Biochemist: Which surface does this nanobody cover on its target, a thioredoxin-dependent peroxiredoxin from Thermoproteaceae?

The target sequence is: MVREGELAPDFEAVAHDGSRVRLSDLRGKWVVLYFFPKAFTPGCTREARSFSAEWGEFRKMGVEVMGVSRDDPATLARFAEAEGAGFKFISDQDGSVAKAYGVLGMLGMADRVTFVIDPEGKVAGVVKGFSVRPDQHPEAALRVVTQRARQQ

The starting binder is: EVQLVESGGGLVQPGGSLRLSCAASGFSLSSIRGIGWVRRAPGKGEELVAWLNRLLGITDYADSVKGRFTISADISKNTAYLQMNSLRVEDTAVYYCAKARLDLPADFDHWGQGTLVTVSS

Computed backbone of the complex, before any changes:
């Protein structure tokens, strides 16, 4: 698994809205890249709603938020609409992004892990663990951004 | 009240075997979407080593234990098991049984107290 201090693996993938996203194009911005197992499951729904609720705060700080799962773009588009998400979902159908980050887990699904990536593309923080509830990931990620921005 | 109680831990030599039990109460193993075994070792954090979804008949294992560990359940006893064979020193950990909230391996809502497995010569 990618660790704090390492360069976040670059990728290019299709988002839920049909746009293409390349991580290296987001240099200069903080990026919260959150991996989740599967759209429309209760835990993942709760997580997406929590990120949507915090979206205003992330946007004020110029932070890019992206959710990543192996769901296809059409499924993620429905999920984004259902959960009121203003941020992008990345369709990682072949699991290559999850594999590059070392979060491709059991049943071939992405583990619930959030990477906070600084403007230079380095991982500044990782939110993970089975004791961390899905709805706690956004506030933990925001805390990392706030703390690390103050230190830089 | 949902409860999970692990047992069967102990000291074993490398190459040995142990069977862990997870007795469930307050719910039926036949009615849940999944149960798993998570271990914590000093300095290593949490690792989900085995997963069983009884409803779908699906099992999966961490690469570190594939071919050595087997998860199973006995519905009549409302008990899940982890058979651990060819044990290694690196398998030393506290092993927790965990109940999934859903059919996903990473979404646990209840945990047992854990049982210690020590693999040492």

Structural biologist: It covers a patch of loops, helices and strands around target residues Pro37 to Arg46, Met106 to Arg112, and Phe130. Numbering is sequential along each chain, with no antibody scheme. All structures and binding effects here come from computation rather than measurement.

Biochemist: The binder's Arg101, in CDR3, lies near target Arg46. Would glutamate in place of Arg101 change binding?

Structural biologist: Yes, predicted binding is stronger, and this variant becomes the parent. Glu101 rests against target Pro42 and forms a salt bridge with Arg46, probably turning repulsion into attraction. Binder Asp107 also gains a bridge to target Arg112.

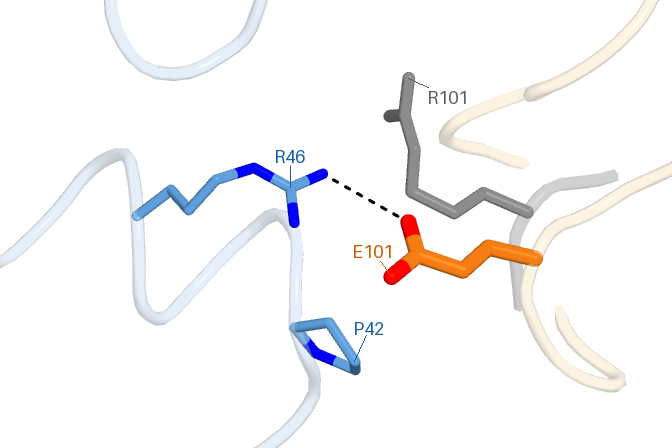
Glutamate (orange) in place of Arg101 (gray), with target Pro42 and Arg46 (blue). Throughout, dashed lines are the polar contacts of just the one model drawn; the text goes by what most predictions agree on, which may be fewer bonds.

Biochemist: Phe108, in CDR3, sits against target Phe130. Is the variant with methionine in its place a worse binder than the parent?

Structural biologist: Yes, it is predicted to be far worse. No reliable bound arrangement emerges, so I can only infer that the aromatic ring is missed.

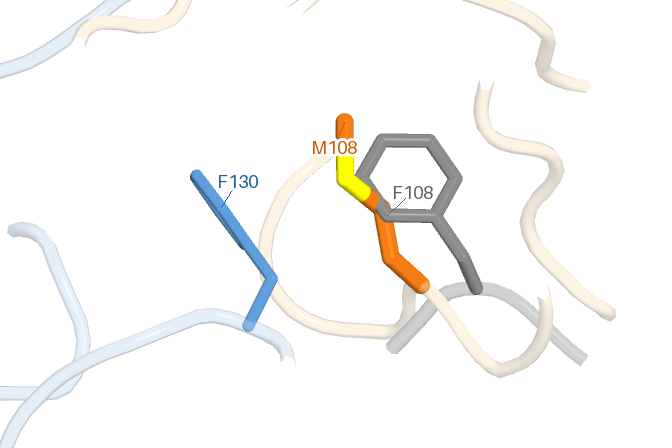
Methionine in place of Phe108, with target Phe130.

Biochemist: Does tryptophan in place of Phe108, facing that same target ring, improve affinity?

Structural biologist: No, computed affinity drops. Tryptophan still meets Phe130, but binder Leu102 and Leu104 lose target Thr41. The larger ring may displace the loop.

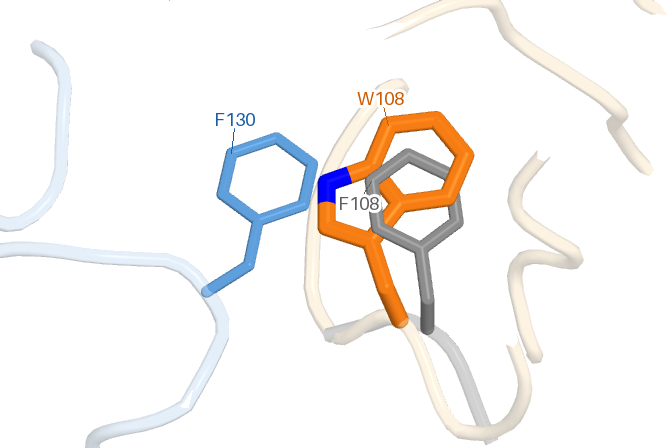
Tryptophan in place of Phe108, with target Phe130.

Biochemist: Leu56 in CDR2 makes no lasting contact, while Leu104 in CDR3 touches target Lys38, Thr41 and Met109. Would lysine in place of Leu56, together with isoleucine in place of Leu104, alter binding?

Structural biologist: Yes, modelled binding strengthens, and both mutations carry forward. Lys56 has no steady partner either, and Ile104 keeps Thr41 and Met109. Its branching may suit the loop, but neither mutation can be credited alone.

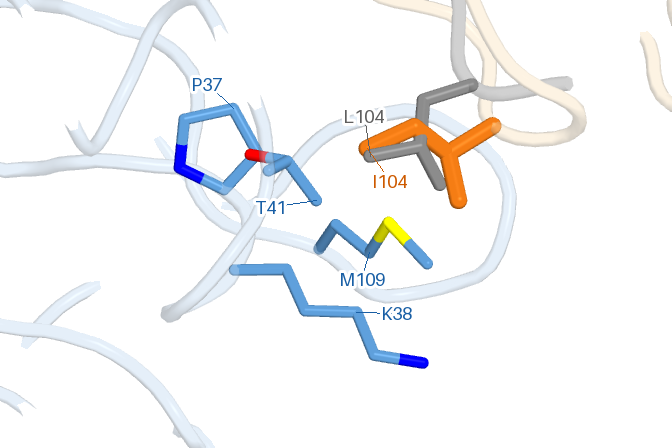
Isoleucine in place of Leu104, with target Pro37, Lys38, Thr41 and Met109.

Biochemist: Pro105, in CDR3, lies against target Met106 and Leu107. Is the variant with phenylalanine in its place worse?

Structural biologist: Yes, much worse in the prediction. Phenylalanine touches the same residues, so the contacts don't explain it. Perhaps proline's rigid backbone holds the loop in shape.

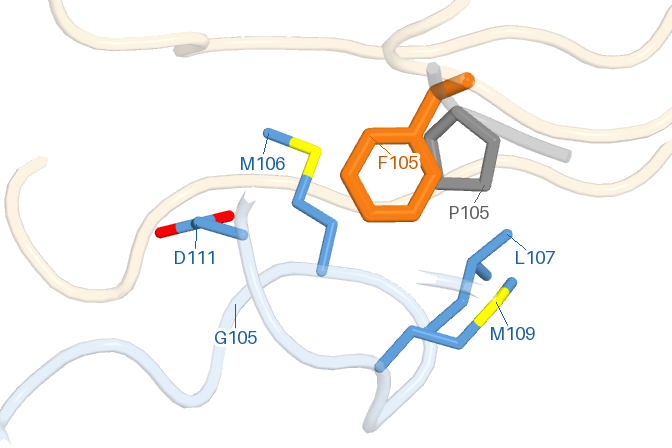
Phenylalanine in place of Pro105, with target Met106, Leu107 and their neighbours.

Biochemist: Framework Ala50 only grazes target Met106, and binder Phe108 meets target Phe130. Does proline in place of Ala50, with serine in place of Phe108, improve affinity?

Structural biologist: No, predicted affinity falls sharply, and the binder cannot be placed with confidence. Serine removes the ring and proline could disturb a framework strand, but their effects can't be separated.

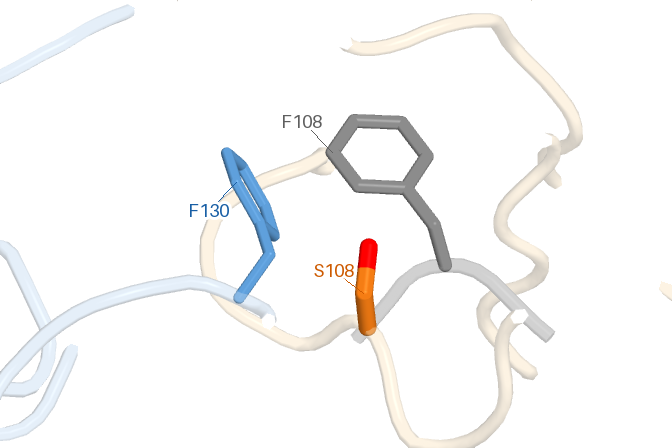
Serine in place of Phe108, with target Phe130.

Biochemist: The parent's Ile104 touches target Thr41 and Met109. Would tryptophan in its place make a difference?

Structural biologist: Yes, binding is expected to weaken. Tryptophan keeps both and adds target Lys38, but binder Trp51, Leu102 and Ala106 lose target Leu107, Thr41 and Pro37, respectively. Its bulk seems to unsettle the surrounding fit.

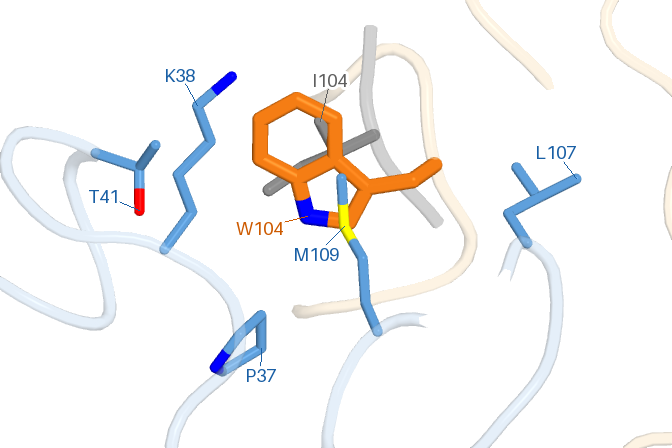
Tryptophan in place of Ile104, with target Pro37, Lys38, Thr41, Leu107 and Met109.

Biochemist: Asp107, in CDR3, pairs with target Arg112. Is the variant with serine in place of Asp107 worse?

Structural biologist: Yes, computed binding is far weaker. Serine hydrogen-bonds to Arg112, but binder Glu101 loses its bridge to target Arg46. Although binder Ile104 gains target Pro37 and Lys38, that probably cannot repay the lost charge pairing.

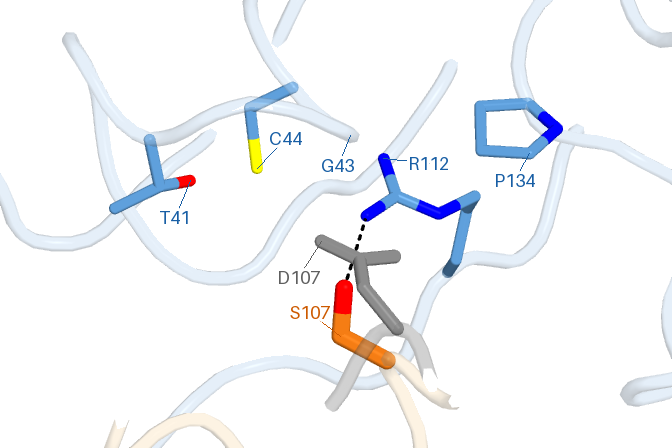
Serine in place of Asp107, with target Thr41, Gly43, Cys44, Arg112 and Pro134.

Biochemist: Leu102, in CDR3, leans on target Thr41 and Pro42. Can you tell me whether glycine in its place improves affinity?

Structural biologist: Yes, predicted affinity improves, making this the parent. Gly102 has no steady contact. Target Pro37 now meets binder Ile104 instead of Ala106, and binder Trp51 loosens from target Leu107. These contacts don't readily explain the gain, though glycine may let the loop settle with less strain.

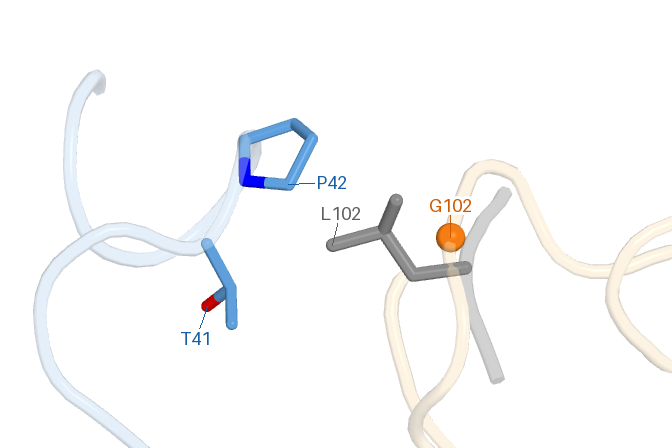
Glycine in place of Leu102, with target Thr41 and Pro42.

Biochemist: Binder Pro105 still rests on target Met106 and Leu107. Would lysine in its place change binding?

Structural biologist: Yes, modelled binding is much weaker. Lysine keeps both contacts, adds target Met109 and forms a salt bridge with target Asp111, while Leu107 trades binder Ile58 for Trp51. As with phenylalanine, losing proline's constraint may outweigh what the new side chain offers.

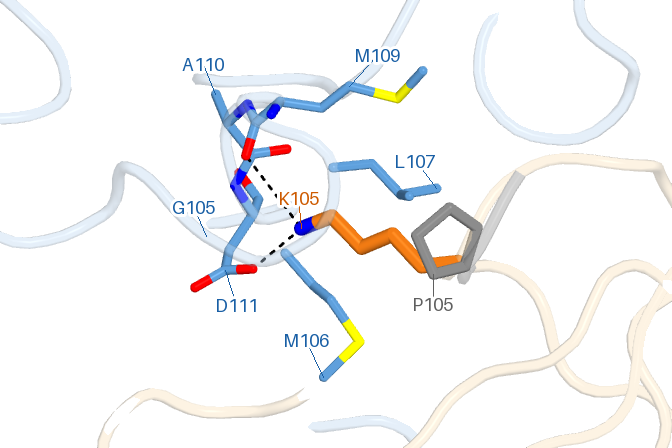
Lysine in place of Pro105, with target residues including Met106, Leu107, Met109 and Asp111.

Biochemist: In this parent, Asp107 bridges to target Arg112 and hydrogen-bonds to the backbone of target Gly43. Is serine in its place worse here?

Structural biologist: Yes, it is predicted to be worse. Serine merely brushes target Gly43 and Arg46, and packing shifts elsewhere, with binder Pro105 losing target Met106. The results in both parents suggest that the carboxylate anchors the loop.

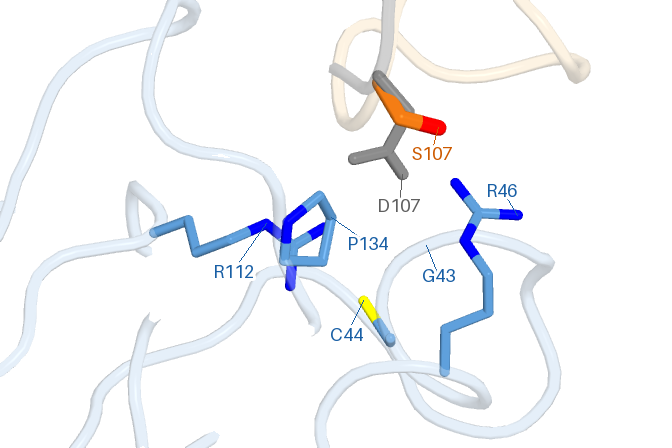
Serine in place of Asp107, with target Gly43, Cys44, Arg46, Arg112 and Pro134.

Biochemist: Binder Ile104 now touches target Pro37, Thr41 and Met109. Does glutamate in its place raise affinity?

Structural biologist: No, computed affinity drops. Glutamate keeps Met109 and forms a salt bridge with target Lys38, but gives up Pro37 and Thr41. The bridge may not cover the cost of losing that packing and partly burying a charge.

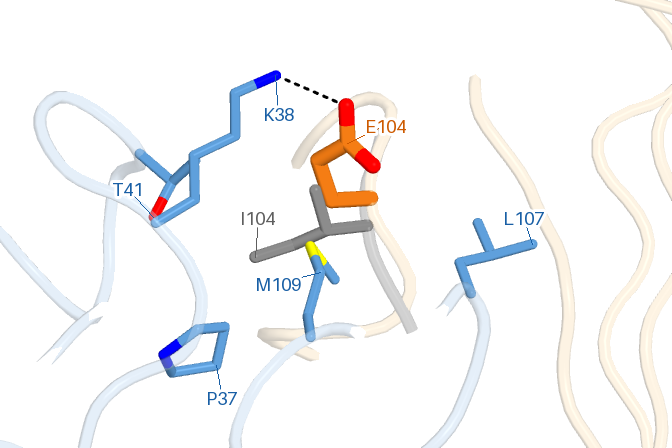
Glutamate in place of Ile104, with target Pro37, Lys38, Thr41, Leu107 and Met109.

Biochemist: Would leucine in place of Phe108, which contacts target Phe130, leave binding any different?

Structural biologist: Yes, it is expected to be far weaker. Leucine still reaches Phe130, and binder Ala106 gains target Pro37 and a backbone hydrogen bond to target Arg112. However, binder Asp107 loses its bridge to Arg112, and binder Ile58 loses target Leu107. Hydrophobicity apparently cannot substitute for phenylalanine's flat shape.

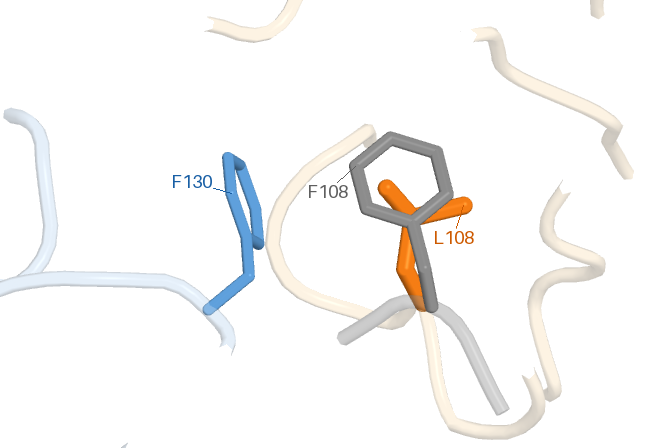
Leucine in place of Phe108, with target Phe130.

Biochemist: Trp51, in CDR2, now only skims target Met106 and Leu107. Is the variant with tyrosine in its place worse?

Structural biologist: No, predicted binding is about equivalent, so the parent stays. Tyrosine settles against Leu107, which suggests that either aromatic side chain fits here.

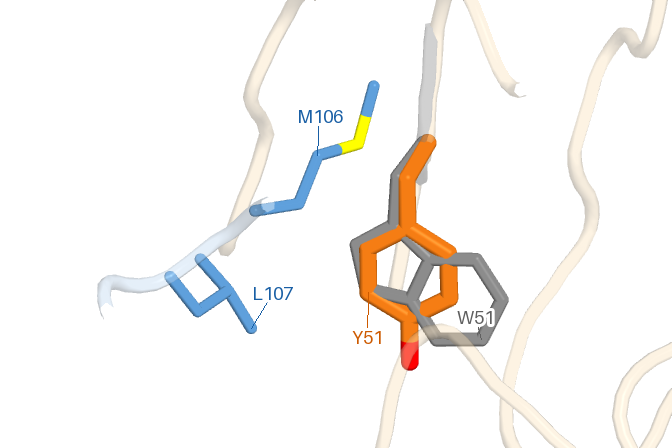
Tyrosine in place of Trp51, with target Met106 and Leu107.

Biochemist: Binder Glu101 touches target Pro42 and pairs with Arg46. Does arginine in place of Glu101 improve affinity?

Structural biologist: No, modelled affinity drops. Both contacts go, and a positive charge again sits beside Arg46, supporting the idea that this position needs the opposite charge.

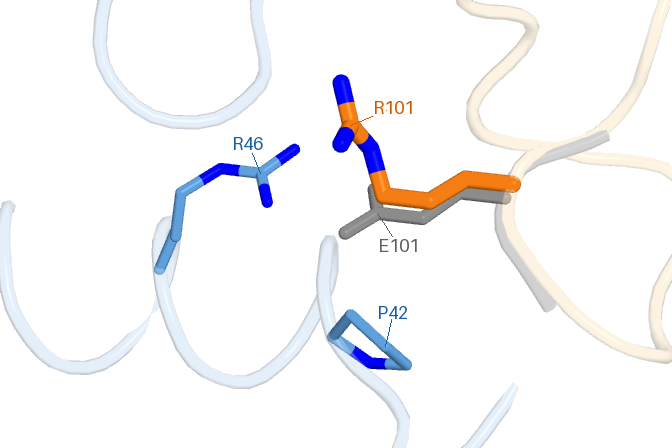
Arginine in place of Glu101, with target Pro42 and Arg46.

Biochemist: Which variant ranks best overall?

Structural biologist: The one carrying Lys56, Glu101, Gly102 and Ile104. It is predicted to bind far better than the start, with a confidently modelled interface.

Its sequence is: EVQLVESGGGLVQPGGSLRLSCAASGFSLSSIRGIGWVRRAPGKGEELVAWLNRLKGITDYADSVKGRFTISADISKNTAYLQMNSLRVEDTAVYYCAKAEGDIPADFDHWGQGTLVTVSS

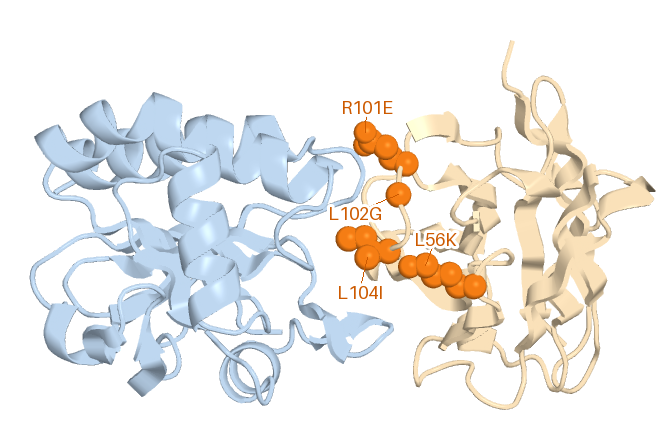
The final complex, with the target pale blue, the binder pale orange and side chains that differ from the start as orange spheres.

Biochemist: So what does this target want from a binder?

Structural biologist: The predictions favor hydrophobic packing supported by acidic side chains. Target Phe130 is met by binder Phe108 and framework Val38, Glu46, Leu48 and Trp111. Target Met106 and Leu107 are met by binder Pro105 and Asp60, with Ile58 also on Leu107. Binder Glu101 and Asp107 pair with target Arg46 and Arg112.

Elsewhere in the binder, they favor glycine at 102 and a medium-sized aliphatic side chain at 104, while 51 accepts tryptophan or tyrosine. They argue against arginine at 101, bulk or negative charge at 104, removing the charge at 107, and replacing Pro105 or Phe108, even when the replacement brings new contacts.